An arginine one place from the end of the chain marks this site on a DUF4145 domain-containing protein from Pseudonocardia. Around it lies a mostly helical surface that mixes polar and hydrophobic side chains.

Target: MTYSKRIETMRVIAGGHPSLSQSNKIQAIYGEFNSIKSCFRRKGAAGWLLSVLYTTRALDTCLSEIISSKHWTPKGAALGGYLKELEARAVLTAVERQLYQATVVKKRNRYMHEAGATPSNVEADRILTDMHACFVIVTSRV

Starting nanobody: EVQLVESGGGVVQPGGSLRLSCVASRITVSDHNMAWYRQTPGNQRDWLATIYESDITVYADSVKGRFTVSRDNAKNTVYLQMNSLRPEDTALYYCRDLYYAYWGQGTLVTVSS

Modelled complex:
């Protein structure tokens, strides 16, 4: 069960990473992880759509808390701005920032703004995979 | 449980080369993003290089051009080729699986004349 393993791993990392475990938002972050898992168990078009929304919101919150704990000023208020700040701090390379901009940020924007757009099971799992990779990469470097 | 075993560390003169190996068990290295780190006493582990499952490789600025990460899927092994070694490269070197976030035990590299 790959989505459950990804979520379990992120929960363990968040609980062990000072920027996240000591945040006053740690319980909200766990709540987001639980919501993603519930969406994958529900399945269907509504489940896949909600999983994408919760997945990107979870990553947004985690990156925001990491940046805040380092007393950095993000390059913008949304996930794309957080990725740019992480690149400026050499946490991400330019290649990686471009990768996650395309695989996470732009995919979320499609489902937020395009009426009738609904991810398949495969696409929802891919977005979770890319979010998990971004989360693990960033937390492994700060 | 996943196990990662680093080897190939040792003593080398400045300007020399070493190749580190990380043999994995209970994971398939071709399916995971894998990375190398190093740690000096009293400091946090510093990221050096990542190889993505897609074979994209990225490097920290401090080692770009000198270090190369690669893998051999038949041997389930990740490598770090280190060239033009400097005294400041002296550290304990770790590999890491970035799917389950496991660490290896480390292999020591000493660069001194």
């Amino acid at each position: 069960m790959t989505y459950s393993k990804r979520i379990e791993t992120m929960r363990v990392i968040a609980g062990g990473h000072p920027s996240l475990s000591q945040s006053n938002k740690i319980q909200a972050i766990y709540g987001e992880f639980n919501s993603i898992k519930s969406c994958f168990r529900r399945k269907g078009a509504a489940g896949w759509l909600l999983s994408v929304l919760y997945t990107t919101r979870a990553l947004d919150t985690c990156l925001s808390e990491i940046i805040s704990s380092k007393h950095w000023t993000p390059k913008g208020a949304a996930l794309g701005g957080y990725l740019k700040e992480l690149e400026a701090r050499a946490v991400l390379t330019a290649v990686e920032r471009q990768l996650y901009q395309a695989t996470v940020v732009k995919k979320r924007n499609r489902y937020m703004h395009e009426a009738g757009a609904t991810p398949s099971n495969v696409e929802a799992d891919r977005i979770l995979t890319d979010m998990h990779a971004c989360f693990v990469i960033v937390t492994s470097r700060v | 449980e996943v196990q990662l075993v680093e080897s190939g560390g040792g003593v080398v003169q400045p300007g020399g080369s070493l190749r580190l190996s990380c043999v994995a068990s209970r994971i398939t290295v071709s399916d995971h993003n894998m990375a190398w780190y190093r740690q000096t006493p009293g400091n946090q582990r510093d990221w050096l290089a990542t190889i993505y499952e897609s074979d994209i490789t990225v490097y920290a600025d401090s080692v770009k051009g000198r270090f190369t990460v690669s893998r051999d899927n038949a041997k389930n092994t990740v490598y770090l080729q280190m060239n033009s070694l400097r005294p400041e490269d002296t550290a304990l070197y770790y590999c890491r699986d970035l799917y389950y976030a496991y660490w290896g035990q480390g292999t020591l590299v000493t660069v001194s004349s």

Both chains are numbered sequentially, with no antibody numbering scheme. Every structure and binding outcome here was computed, not measured.

That arginine, target Arg141, started against binder Trp47 and hydrogen-bonded to binder Thr50. Framework Tyr37 bonded to target Ser140, while CDR3 reached the target's N-terminal helix and the patch around Val136. Each trial was compared with the parent, the best design up to then.

## Trial 1: R96Y

Binder Arg96, in CDR3, only grazed target Ser140. With tyrosine there, predicted binding was sharply reduced. The variant could not be placed reliably, and so slight an original contact does not explain the loss.

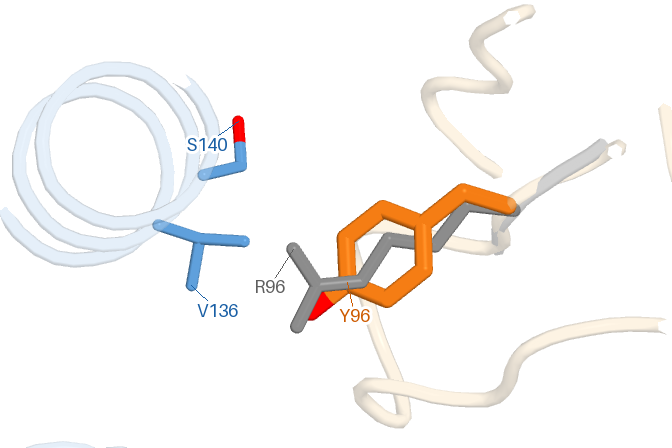
R96Y laid onto the parent's pose near target Val136 and Ser140, with the old side chain gray, the new one orange and target residues blue. The close-ups each come from a single predicted structure, whose polar contacts are dashed; the description keeps to bonds found in a majority of the models.

## Trial 2: R96S

The same arginine beside target Ser140 became serine. This variant was expected to be a much weaker binder, again without a dependable pose. A small replacement fared as poorly as a large one, so crowding alone seems an unlikely cause.

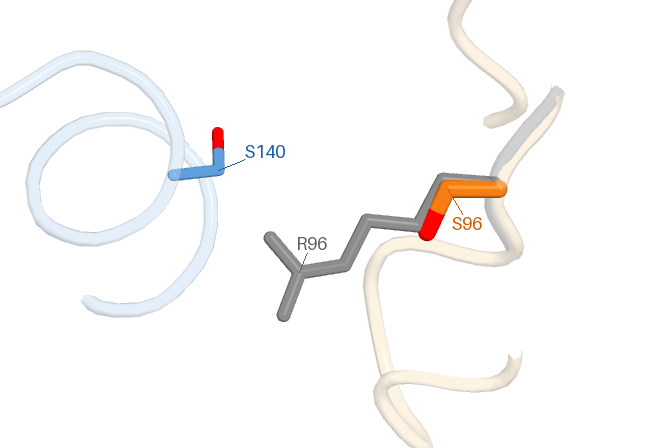
R96S laid onto the parent's pose beside target Ser140.

## Trial 3: A101M

Binder Ala101, in CDR3, brushed target Thr9 and Ile13. Methionine was computed to be favorable and was carried forward. It rested against target Ile13 and Val136, probably because its long, flexible side chain reached nonpolar surface that alanine could not. Binder Tyr37 traded packing against Ser140 for a bond to its backbone, and binder Tyr99 lost a backbone hydrogen bond to target His132.

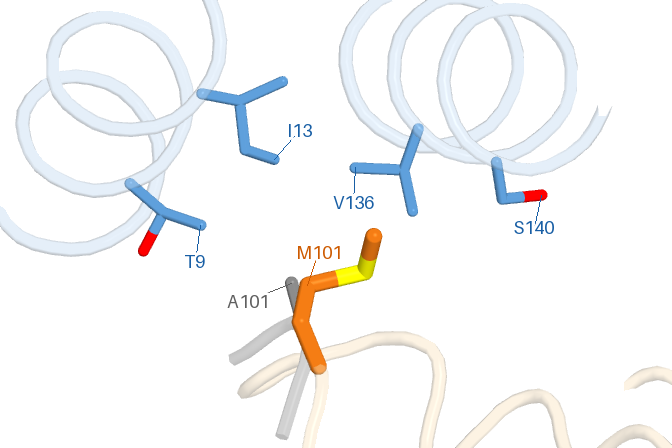
A101M with target Thr9, Ile13, Val136 and Ser140.

## Trial 4: N33I+R96T

Binder Asn33, in CDR1, made slight contact with target Ala133, as Arg96 did with Ser140. The modelled interaction got stronger, and this variant became the parent. Ile33 settled against target Ala133 and Ile137, while Thr96 made no lasting contact. Binder Tyr52 gained packing with target Tyr100, and Leu98 and Tyr99 with Val136, which Met101 let go. Isoleucine plausibly suited the nonpolar patch better, though neither mutation was tested alone.

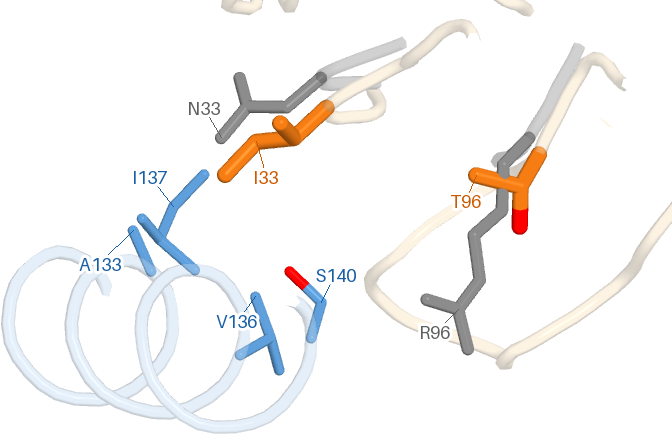
N33I+R96T with target Ala133, Val136, Ile137 and Ser140.

## Trial 5: I33G+V58D+L98D

Binder Ile33 lay against target Ala133 and Ile137, Val58 (CDR2) against Thr93, Val95 and Glu96, and Leu98 (CDR3) against Val136. Predicted binding fell steeply, and no reliable pose emerged. Three hydrophobic contacts were stripped at once, and Asp58 may also have repelled target Glu96.

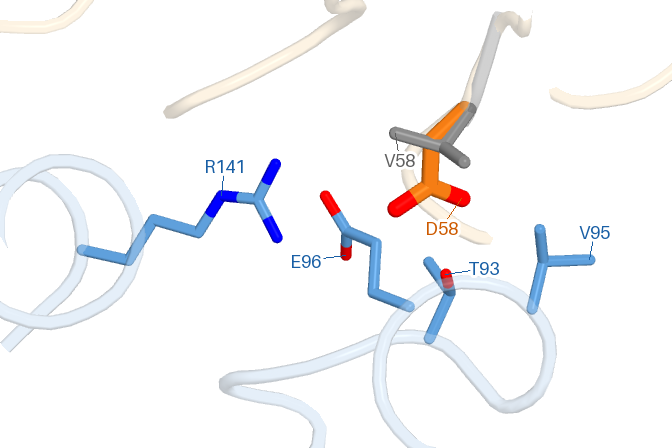
V58D laid onto the parent's pose near target Thr93, Val95, Glu96 and Arg141.

## Trial 6: M101A

Binder Met101 leaned on target Ile13. Going back to alanine was computed to be strongly unfavorable. Ala101 had no persistent contact, and although binder Leu98 picked up target Ile137, binder Tyr52 lost its packing against target Tyr100. Together with trial 3, this suggests that position 101 benefits from nonpolar reach.

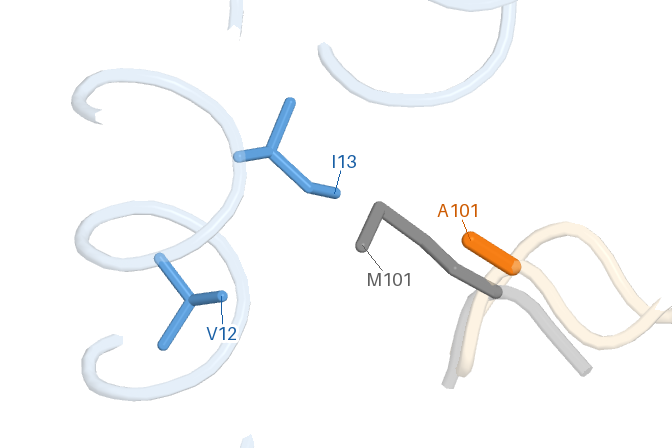
M101A with target Val12 and Ile13.

## Trial 7: Y52N+L98R

Binder Tyr52, in CDR2, hydrogen-bonded to target Glu96 and Tyr100 and lay against both, plus Leu99 and Ile137. Binder Leu98 touched target Val136. The modelled interaction became far weaker, leaving the pose uncertain. Losing the ring or putting a charge against Val136 could each account for it.

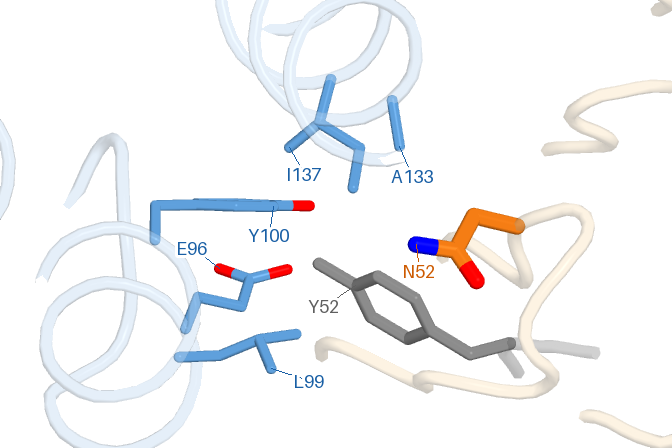
Y52N with target Glu96, Leu99, Tyr100, Ala133 and Ile137.

## Trial 8: S30R

Binder Ser30, in CDR1, had no regular contact with the target. Predicted binding was essentially unchanged, and the parent stayed. Arg30 found no partner either, as expected for a position outside the interface.

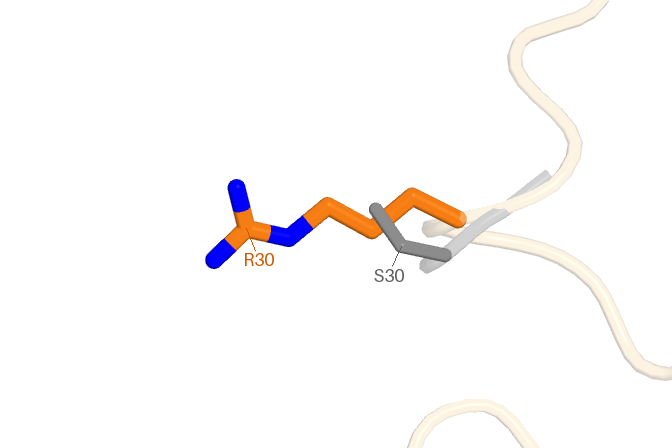
S30R, with no target residue close enough to draw.

## Trial 9: T28I+S30R+T96R

Binder Thr28 and Ser30 in CDR1, like Thr96 in CDR3, had no consistent target contacts. The variant was expected to be a stronger binder, and all three mutations were carried forward.

Ile28 and Arg30 stayed clear of the target. The restored Arg96 pressed against target Ser140 and hydrogen-bonded to its backbone, while binder Met101 added Val136, Thr139 and Ser140. Arginine's length and hydrogen-bond donors suit an exposed carbonyl near a helix end. That makes T96R the likeliest contributor, although it was not separated from the others.

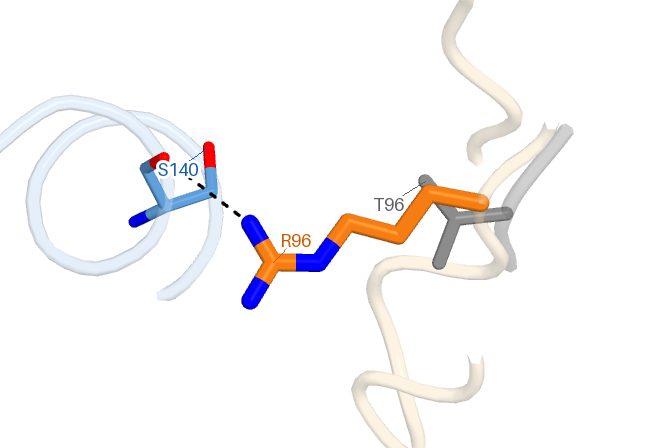
T96R beside target Ser140.

## Trial 10: R96F

Binder Arg96 now held target Ser140 through packing and the backbone bond. Phenylalanine reduced predicted binding substantially. It kept no stable contact, and its ring cannot donate that bond. Other contacts shifted too: binder Ile33 left target Ala133, and binder Tyr52 swapped packing with target Tyr100 and Ile137 for Leu99. Threonine had been accepted alongside N33I, so arginine appears preferred here without being indispensable.

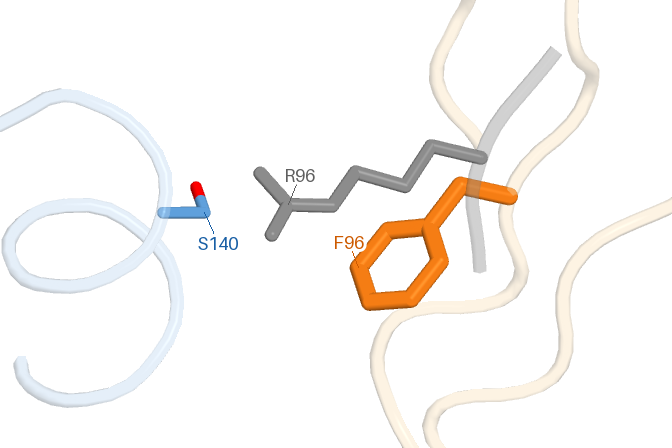
R96F beside target Ser140.

## Trial 11: Y52N+Y59W

Binder Tyr52 bonded to target Glu96 and Tyr100 and also touched Ile137, while Tyr59, in CDR2, skimmed Thr93. The pair was computed to be highly unfavorable and gave no trustworthy pose. Y52N, shared with trial 7, is the likelier cause, since asparagine lacks both the reach and the flat face of tyrosine.

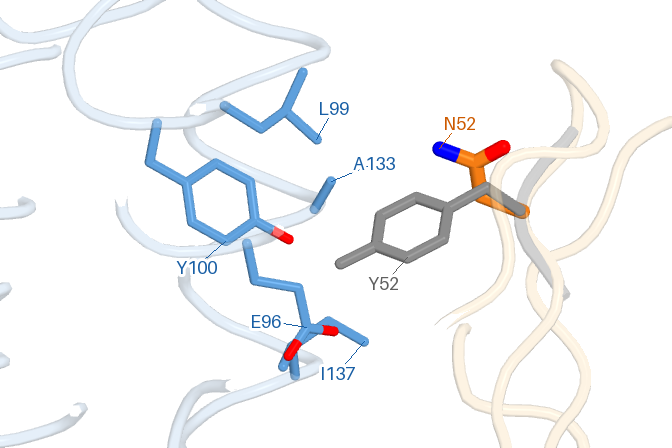
Y52N laid onto the parent's pose near target Glu96, Leu99, Tyr100, Ala133 and Ile137.

## Trial 12: L98F+Y100D

In CDR3, Leu98 met target Val136 and Ser140, and binder Tyr100 covered target Thr9. The modelled interaction weakened greatly. Phe98 kept both contacts and added Ile137, but Asp100 only brushed target Met1 and Lys5. Binder Arg96 lost its bond to the Ser140 backbone, and Tyr52 shed packing with target Tyr100 and Ile137. The bulkier Phe98 may have displaced its neighbors, or the lost ring at 100 may have mattered more.

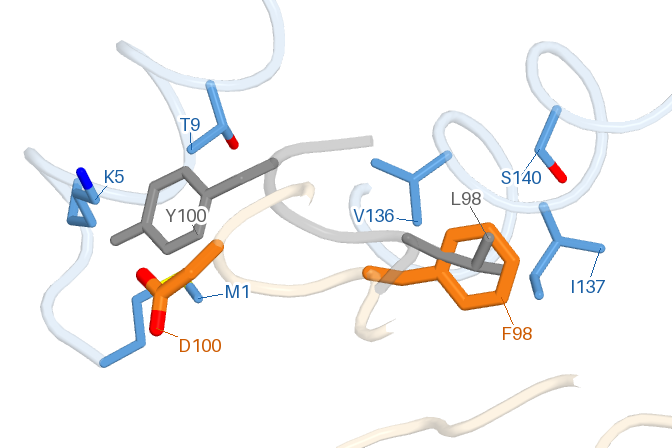
L98F+Y100D with target Met1, Lys5, Thr9, Val136, Ile137 and Ser140.

## Trial 13: I33N+Y52F+M101A

Binder Ile33 touched target Ala133, Tyr52 bonded to Glu96 and Tyr100, and Met101 spanned Ile13, Val136, Thr139 and Ser140. A far weaker binder was expected, and its placement was unresolved. M101A had already been costly alone, so this says little about the Tyr52 hydroxyl.

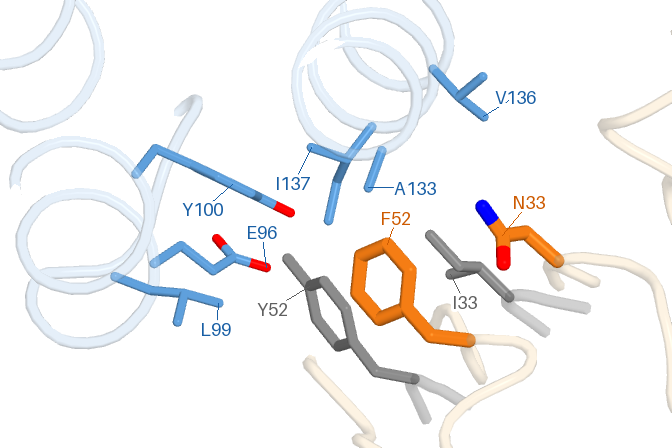
Y52F+I33N with target Glu96, Leu99, Tyr100, Ala133, Val136 and Ile137.

## Trial 14: Y52V+V58Y

Binder Tyr52 contacted target Glu96, Tyr100 and Ile137, and Val58 sat against Val95 and Glu96. Exchanging the two side chains cut predicted binding severely, and no convincing pose remained. Valine cannot make tyrosine's side-chain hydrogen bonds, and a ring at 58 may have crowded the helix.

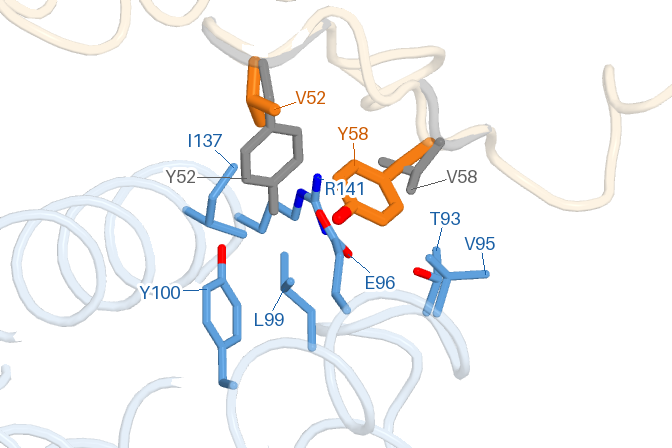
Y52V+V58Y laid onto the parent's pose near target Thr93, Val95, Glu96, Leu99, Tyr100, Ile137 and Arg141.

## Trial 15: R96S+Y99Q+Y100K

Binder Arg96 held target Ser140, Tyr99 lay across Met1, His132 and Val136, and binder Tyr100 met Thr9. The combination was computed to be very unfavorable. Gln99 kept Met1 and His132 but not Val136, while Ser96 and Lys100 made no durable contacts. Binder Met101 lost Val136, Thr139 and Ser140, suggesting that CDR3 loosened as a whole.

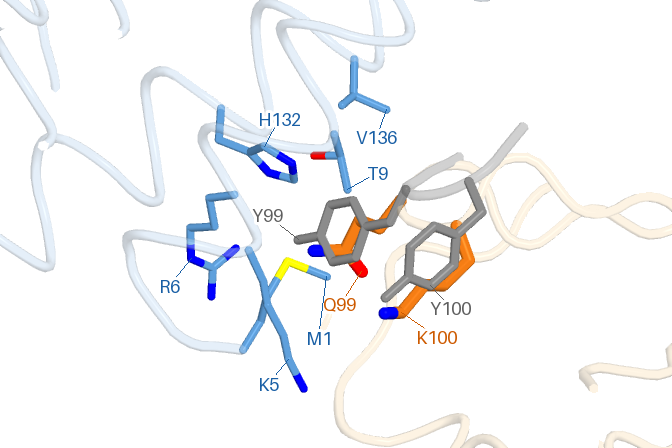
Y99Q+Y100K with target Met1, Lys5, Arg6, Thr9, His132 and Val136.

## Trial 16: Y59H+R96P+Y100M

Binder Tyr59 grazed target Thr93, Arg96 bonded to Ser140, and binder Tyr100 rested on Thr9. Predicted binding was greatly reduced. His59 still grazed Thr93, Pro96 lost hold of the target, and Met100 only skimmed Met1 and Lys5. Despite a few gains elsewhere, binder Leu98 left Ser140, and Met101 left Val136 and Thr139. Proline may have reshaped the loop as well as removing the hydrogen bond.

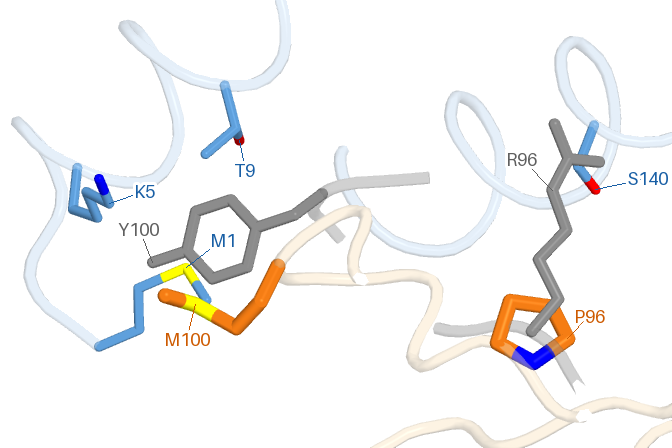
Y100M+R96P with target Met1, Lys5, Thr9 and Ser140.

## The final design and the site

The best design came from trial 9 and differed from the start by T28I+S30R+N33I+A101M. It was expected to be a much stronger binder than the starting nanobody, and its interface was modelled with confidence.

Final sequence: EVQLVESGGGVVQPGGSLRLSCVASRIIVRDHIMAWYRQTPGNQRDWLATIYESDITVYADSVKGRFTVSRDNAKNTVYLQMNSLRPEDTALYYCRDLYYMYWGQGTLVTVSS

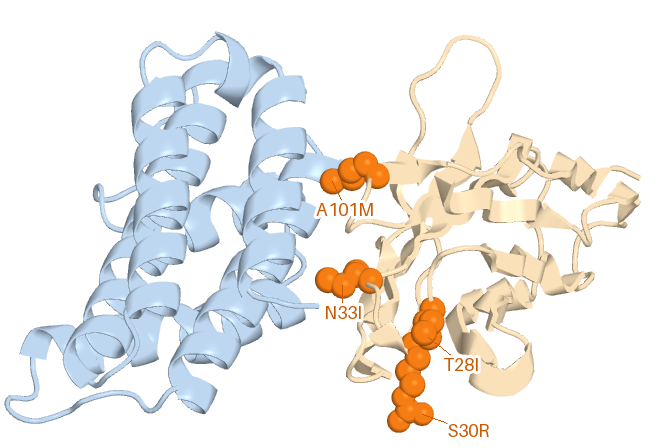
The final complex, with the target pale blue, the binder pale orange and side chains that differ from the start as orange spheres.

The predictions favor nonpolar cover for target Ile13, Ala133 and Val136, supplied by binder Met101, Ile33 and Leu98. They also favor arginine at binder 96, bonding to the backbone of target Ser140. Single mutations support Met101 and Arg96 most directly.

Evidence from combined mutations favors tyrosine at binder 52, facing target Glu96 and Tyr100, a compact Val58 beside target Val95, and rings at binder 99 and 100. Framework Tyr37 at target Ser140, and Trp47 and Thr50 at Arg141, persisted but were never varied.

The predictions argue against shrinking 101 to alanine, putting aromatics or serine at 96, replacing Tyr52, or bringing charges into the hydrophobic contacts at 58 and 98.